# Side-chain swaps in a nanobody against a TusE/DsrC/DsvC family sulfur relay protein

The target was a TusE/DsrC/DsvC family sulfur relay protein from Thermodesulfobacteriota.

Target sequence: MTSIESTGQPALILCTEDGTEIEFDEEGYFMDETQWSEAVCRKLAAQCGLTEMQDQHWKVLYAYREFYAYNGRAPLNKHLKSATGMSVLEMERLFPGGLKNGARRLCGLPNPKTCQ

Starting nanobody, numbered sequentially along the chain: EVQLVESGGGLVQAGGSLRLFCAASGFTFSRYLMAWLRQAPGKRREWVATIGLVFGALYADSVKDRFTISRDNAKNTVSLQMNSLKPEDTAIYFCARLSPFGYVSNEASYDYWGQGTQVTVSS

Predicted complex (target, then binder):
């Protein structure tokens, strides 16, 4: 059993300007990761108090996404440090909720508990 | 409309060098991973190199240390510098854009392709 859709009904919905509803699970991860975009990411970040996405934010988020594209799995902190040139503490301070509860959700990768 | 146009292919002797170019248009180039793939006669298309946004370049083992992929986001171009060319490098070389949700080594993950440019390495 690889899906928990029956137990993962959406906990919140983001409506885009064109009327598309984007669903997130109880932990704030995309239920359909193909709906991720920079515009959606900005709206989600703003709801968490990050109202201005800067180059350093995008560098971290794209490090997550590029590593996933290269390896089929999410990066460890050491991979993020190497790619961004930032310490873990610096990256944690960039995002409300740090890396685990902030950047990991904003980068659009699937929920680690439902995807291996 | 997304377009990728390759150029720079040709005939070169073994040990020689060639530089391929790919001009991209119709999308926000600086936000996509870009790649070169190649197809030799009678063979499946094989991944050659990918250039990313943050992690830089990744290469197939067969071309590592001989080929260099680079990008110029101001000009919307990807290039592939090919040095120490061998006859087995003979192929049609394709510029491709990685789908935002794909994997670099999976041919099916590339959503747009150029027409290809022929590289022929004579012995």
């Amino acid at each position: 059993m690889t899906s928990i859709e029956s137990t993962g009904q959406p906990a919140l919905i983001l409506c885009t300007e064109d009327g598309t509803e984007i669903e997130f699970d109880e932990e704030g991860y995309f239920m359909d990761e193909t709906q991720w975009s920079e515009a959606v990411c900005r709206k989600l970040a703003a709801q968490c108090g990050l109202t201005e996405m800067q180059d350093q934010h995008w560098k971290v988020l794209y490090a997550y996404r590029e590593f996933y594209a290269y390896n089929g799995r999410a990066p460890l902190n050491k991979h993020l440090k190497s790619a961004t040139g930032m310490s873990v503490l610096e990256m944690e301070r960039l995002f409300p909720g740090g890396l685990k509860n902030g950047a990991r959700r904003l980068c659009g990768l699937p929920n680690p508990k439902t995807c291996q | 409309e997304v377009q990728l146009v390759e150029s720079g292919g040709g005939l070169v002797q073994a040990g020689g060098s060639l530089r391929l170019f790919c001009a991209a248009s119709g999308f926000t180039f600086s936000r996509y991973l870009m790649a070169w793939l190649r197809q030799a006669p009678g063979k499946r298309r094989e991944w050659v190199a990918t250039i990313g946004l943050v992690f830089g370049a990744l290469y197939a083992d067969s071309v590592k240390d001989r080929f260099t992929i680079s990008r110029d986001n101001a000009k919307n171009t990807v290039s592939l510098q090919m040095n120490s060319l061998k006859p087995e490098d003979t192929a049609i070389y394709f510029c491709a854009r990685l789908s935002p949700f794909g994997y670099v080594s999976n041919e099916a993950s590339y959503d747009y392709w150029g027409q290809g440019t022929q590289v022929t390495v004579s012995s």

Every structure and outcome here was computed, not measured in an assay.

## G to A at position 102

Swapping G to A at position 102, in the nanobody's CDR3 loop, was predicted to weaken binding. The glycine had only grazed the target's A69, and the variant could not be placed reliably. Perhaps the loop needed glycine's backbone freedom, but the contacts offered no explanation.

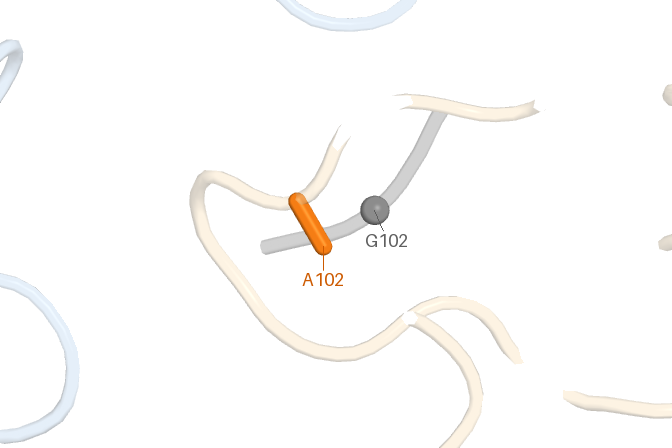
G to A at position 102, with the old side chain gray and the new one orange; target residues, blue in other close-ups, are too distant to be drawn. Throughout, dashed lines are the polar contacts of just the one model drawn; the discussion ignores those that don't recur across predictions.

## V to K at position 54

With V to K at position 54, in CDR2, predicted affinity fell sharply. Valine had nestled against the target's K59, A63 and A83, while the lysine variant had no dependable binding geometry. A patch of two alanines and a lysine probably suited a compact, nonpolar side chain better than a long, positive one.

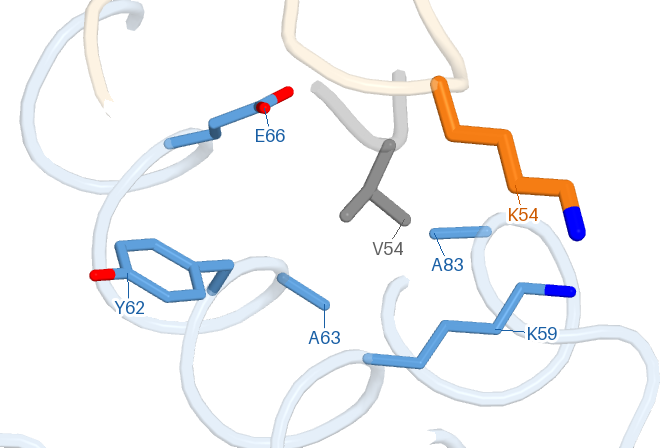
V to K at position 54, overlaid on the earlier pose, with target K59, Y62, A63, E66 and A83.

## L to A at position 33

The variant with L to A at position 33, in CDR1, ranked worse than the starting design. Leucine had rested on the target's E66 and Y70. Trimming it to a methyl group likely removed that support, though the new contacts were uncertain.

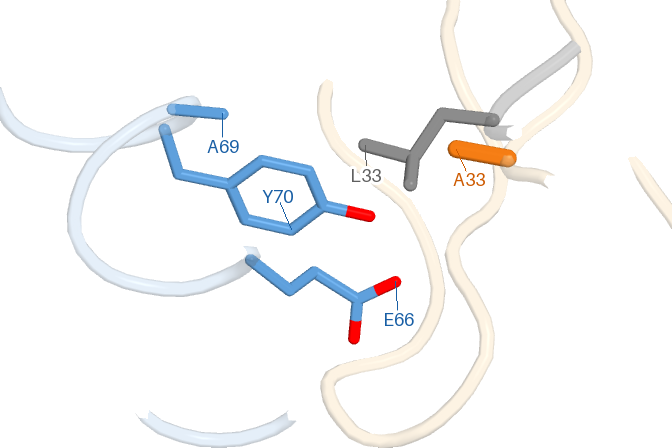
L to A at position 33, with target E66, A69 and Y70.

## I to T at position 51, G to R at 56, F to H at 101

Together, I to T at position 51, G to R at 56 and F to H at 101 were predicted to be very harmful. In CDR2, I51 had brushed the target's Y70 and the G56 backbone had hydrogen-bonded to it. In CDR3, F101 had lain against target E33 and T34. The variant's placement was unreliable, and no single swap could be blamed.

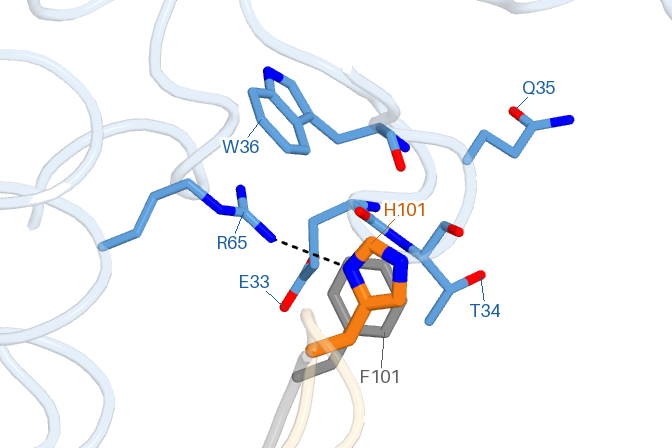
F to H at position 101, with target E33, T34, Q35, W36 and R65.

## G to I at position 56, L to M at 58, F to H at 101

Combining G to I at position 56, L to M at 58 and F to H at 101 gave what was expected to be a much weaker binder. The nanobody's G56 and L58 had both contacted target Y70, and no trustworthy complex emerged after the swaps. Like the previous variant, this one lost G56 and gained H101, leaving both changes as suspects.

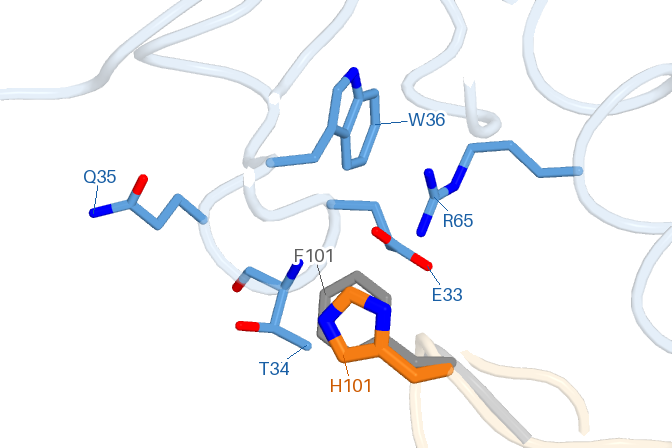
F to H at position 101, overlaid on the earlier pose, with target E33, T34, Q35, W36 and R65.

## S to R at position 105

Predicted affinity rose sharply with S to R at position 105, in CDR3, and this variant became the current lead. Serine had made no consistent contact, whereas arginine hydrogen-bonded to the backbone of target Y70. Its long side chain, tipped with hydrogen-bond donors, apparently spanned a gap that serine could not.

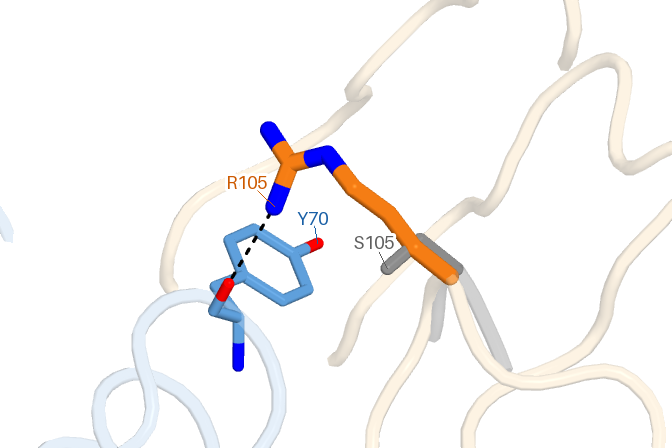
S to R at position 105, with target Y70.

## G to A at position 52

On the new lead, G to A at position 52, in CDR2, ranked far worse. The glycine backbone had hydrogen-bonded to target Y70, and the alanine variant had no clear placement. In this version of the loop, an extra methyl group may have crowded its neighbors.

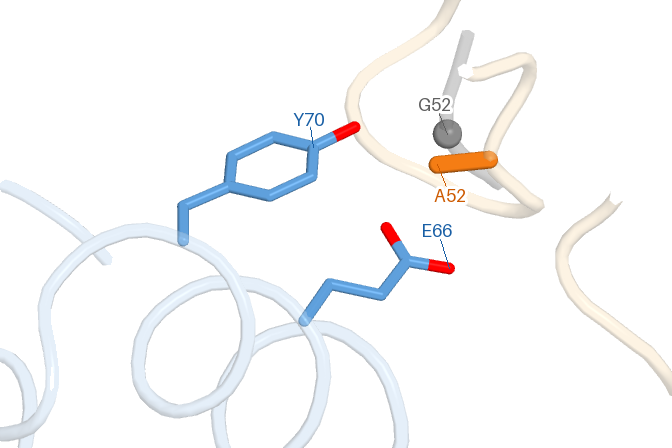
G to A at position 52, with target E66 and Y70.

## R to S at position 31

Changing R to S at position 31, in CDR1, was predicted to weaken binding greatly. Arginine had leaned on the target's E38 and Y62 and formed a salt bridge with E38. Serine hydrogen-bonded to both, which suggested that small polar contacts could not replace the charge pairing and packing.

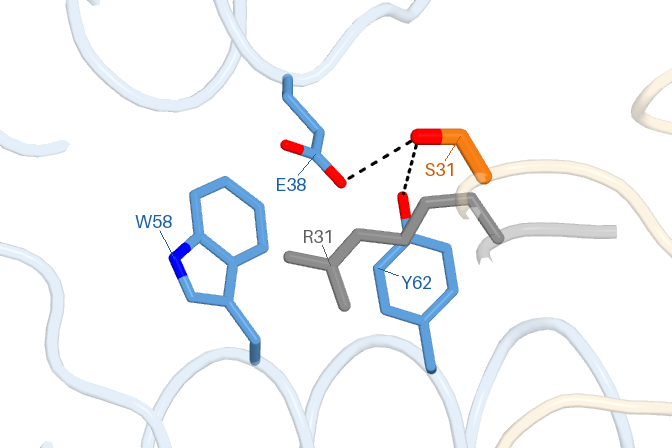
R to S at position 31, with target E38, W58 and Y62.

## G to A at position 52, F to L at 55, E to A at 107

The variant carrying G to A at position 52, F to L at 55 and E to A at 107 was expected to be a much stronger binder. It became the current lead, with R105 retained.

In CDR2, A52 sat against target E66, where glycine had bonded to target Y70. F55 had spread across the target's A63, E66, F67, Y70, H79 and A83, while the smaller L55 touched E66 and F67 and kept the backbone hydrogen bond to E66. Position 107, in CDR3, made no lasting contact before or after. Elsewhere, the nanobody's F101 gained target W36 and its Y103 lost target G72.

Because A52 alone had been predicted to be very harmful, its effect seemed to depend on context. Leucine may have made room for the methyl group, but no variant separated that from the loss of negative charge at 107.

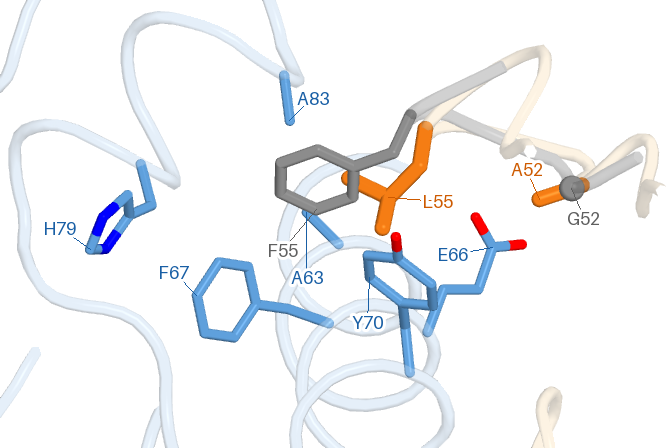
F to L at position 55 and G to A at 52, with target A63, E66, F67, Y70, H79 and A83.

## V to Y at position 54, Y to L at 59, F to V at 101

Predicted affinity fell steeply with V to Y at position 54, Y to L at 59 and F to V at 101. Tyrosine at 54 kept the backbone bond to target E66 but lost target A63 and A83, possibly because its ring was too large to fit there. Valine at 101 no longer reached target W36, and CDR2 position 59 only skimmed target Y70 either way. Each swap's share remained unknown.

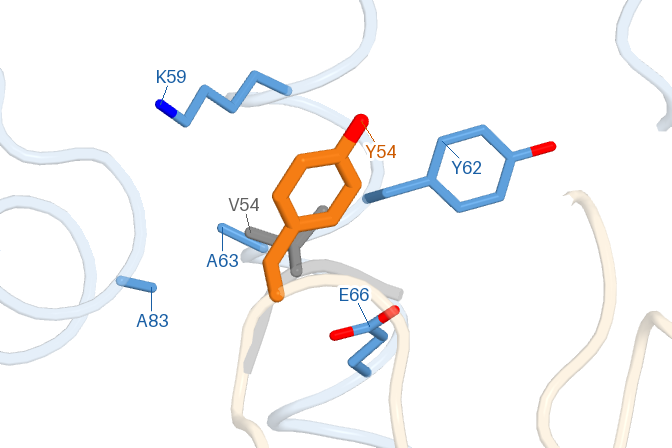
V to Y at position 54, with target K59, Y62, A63, E66 and A83.

## F to G at position 101

Swapping F to G at position 101 was predicted to be harmless, ranking about level with the current lead, which stayed in place. Packing against the target's E33, T34 and W36 gave way to glancing contact with its T34 and R65, while the nanobody's L53 picked up target Y62. Either the ring contributed little or the new contact compensated.

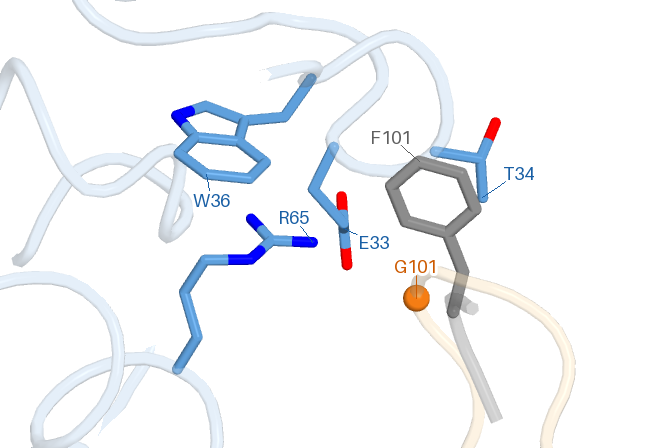
F to G at position 101, with target E33, T34, W36 and R65.

## V to N at position 54

The swap of V to N at position 54 ranked far worse. Valine had fitted among the target's K59, Y62, A63, E66 and A83, and the variant could not be positioned with confidence. Asparagine is close to valine in size, so its polarity was the likelier problem.

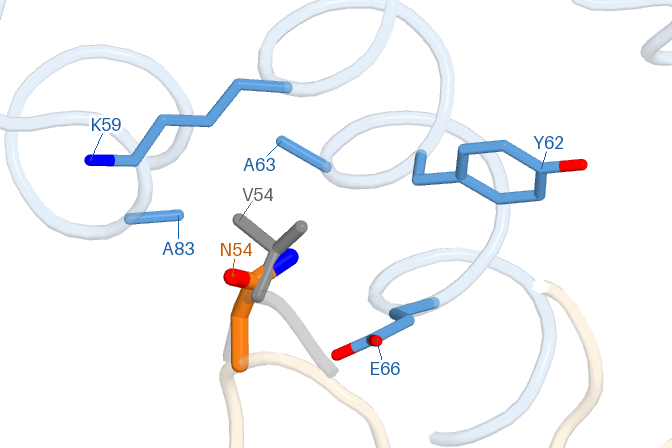
V to N at position 54, with target K59, Y62, A63, E66 and A83.

## L to V at position 58

Shortening L to V at position 58, in CDR2, was predicted to be harmful. Valine still touched target Y70, but the nanobody's framework W47 and its R105 stopped packing against that residue. The nanobody's R31, A52 and L53 gained contacts with target E38, Y70 and Y62, respectively, apparently without making up the difference. Leucine's reach may have organized the cluster around Y70.

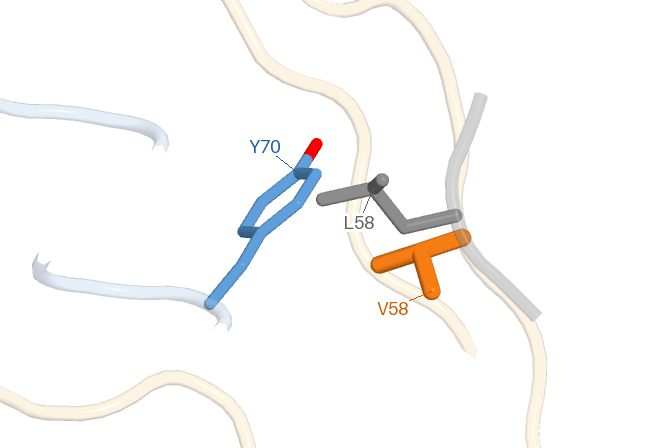
L to V at position 58, with target Y70.

## L to K at position 55

With L to K at position 55, the nanobody was expected to be a far weaker binder. Leucine had pressed against target E66 and F67, and lysine's contacts could not be established. Despite the nearby glutamate, a charge probably fitted poorly against the nonpolar F67.

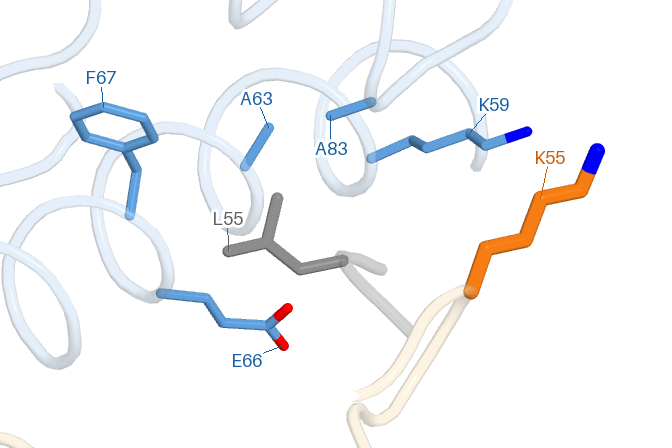
L to K at position 55, overlaid on the earlier pose, with target K59, A63, E66, F67 and A83.

## V to F at position 54

Changing V to F at position 54 was predicted to weaken binding severely. No reliable arrangement replaced valine's fit against target A63, A83 and their neighbors. Phenylalanine is also hydrophobic, which suggested a limit on size or shape.

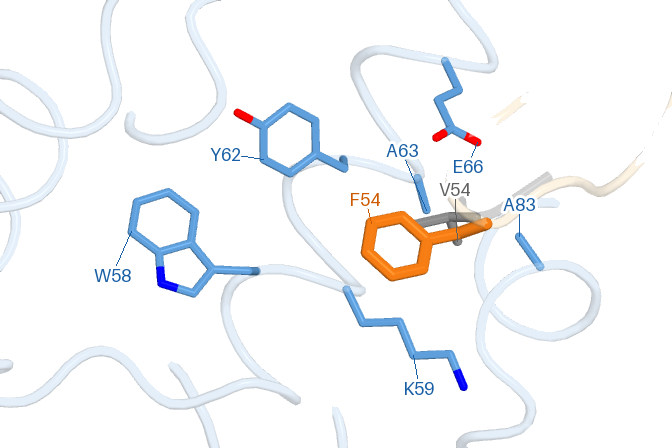
V to F at position 54, with target W58, K59, Y62, A63, E66 and A83.

## V to F at position 54, V to I at 104, R to T at 105

A variant joining V to F at position 54, V to I at 104 and R to T at 105 ranked far worse. Like tyrosine earlier, F54 lost target A63 and A83. In CDR3, I104 preserved valine's packing and its backbone bond to target A69, while T105 touched target Y70 without arginine's hydrogen bond. The contacts pointed to positions 54 and 105 without separating them.

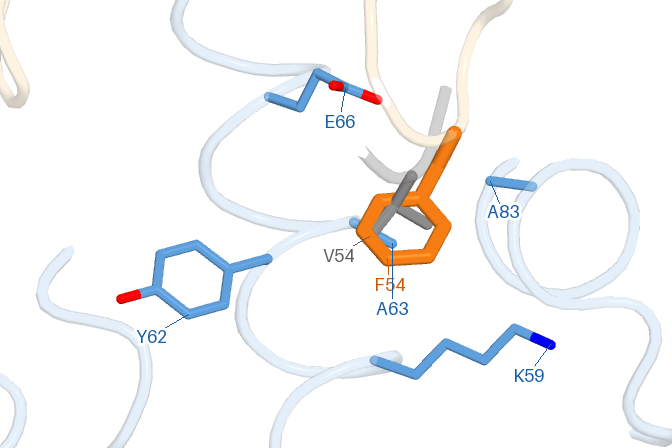
V to F at position 54, with target K59, Y62, A63, E66 and A83.

## A to I at position 52, L to K at 53, V to F at 104

Predicted affinity fell far below the current lead's with A to I at position 52, L to K at 53 and V to F at 104. The nanobody's A52 and the L53 backbone had engaged target E66, and its V104 had held target A69 and Y70. Added bulk or charge may have disrupted these close approaches, but the modelled complex was too uncertain to tell.

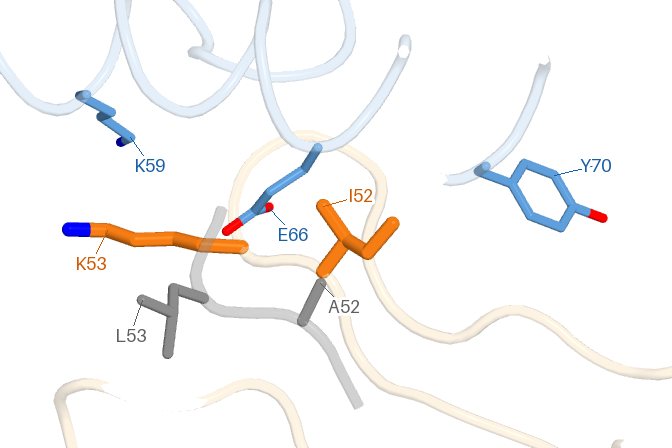
L to K at position 53 and A to I at 52, overlaid on the earlier pose, with target K59, E66 and Y70.

## The final design and what the target wants

The best design carried G to A at position 52, F to L at 55, S to R at 105 and E to A at 107. It ranked far better than the start and had a confidently predicted interface.

Final sequence: EVQLVESGGGLVQAGGSLRLFCAASGFTFSRYLMAWLRQAPGKRREWVATIALVLGALYADSVKDRFTISRDNAKNTVSLQMNSLKPEDTAIYFCARLSPFGYVRNAASYDYWGQGTQVTVSS

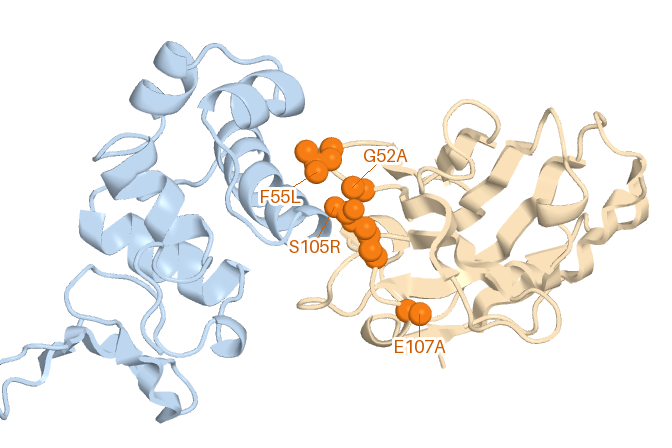
The final complex, with the target pale blue, the nanobody pale orange and the side chains that differ from the start as orange spheres.

The predictions favored a binder built around the target helix bearing E66, A69 and Y70. The nanobody's backbone at positions 53 to 55 hydrogen-bonded to E66, and its backbone at 104 to A69. Its W47, L58, V104 and R105 surrounded Y70.

The preferred binder side chains were a compact, nonpolar valine at 54, leucines at 33 and 58, and a long hydrogen-bond donor, arginine, at 105. A52 and L55 were favored as a set with A107. R31 mattered in an earlier lead, although its salt bridge was absent from the final interface, and the F101 ring appeared dispensable in the final design.

The predictions argued against polar, charged or aromatic residues at 54, lysine at 55, shorter side chains at 31, 33 or 58, and alanine at 52 without its companion swaps.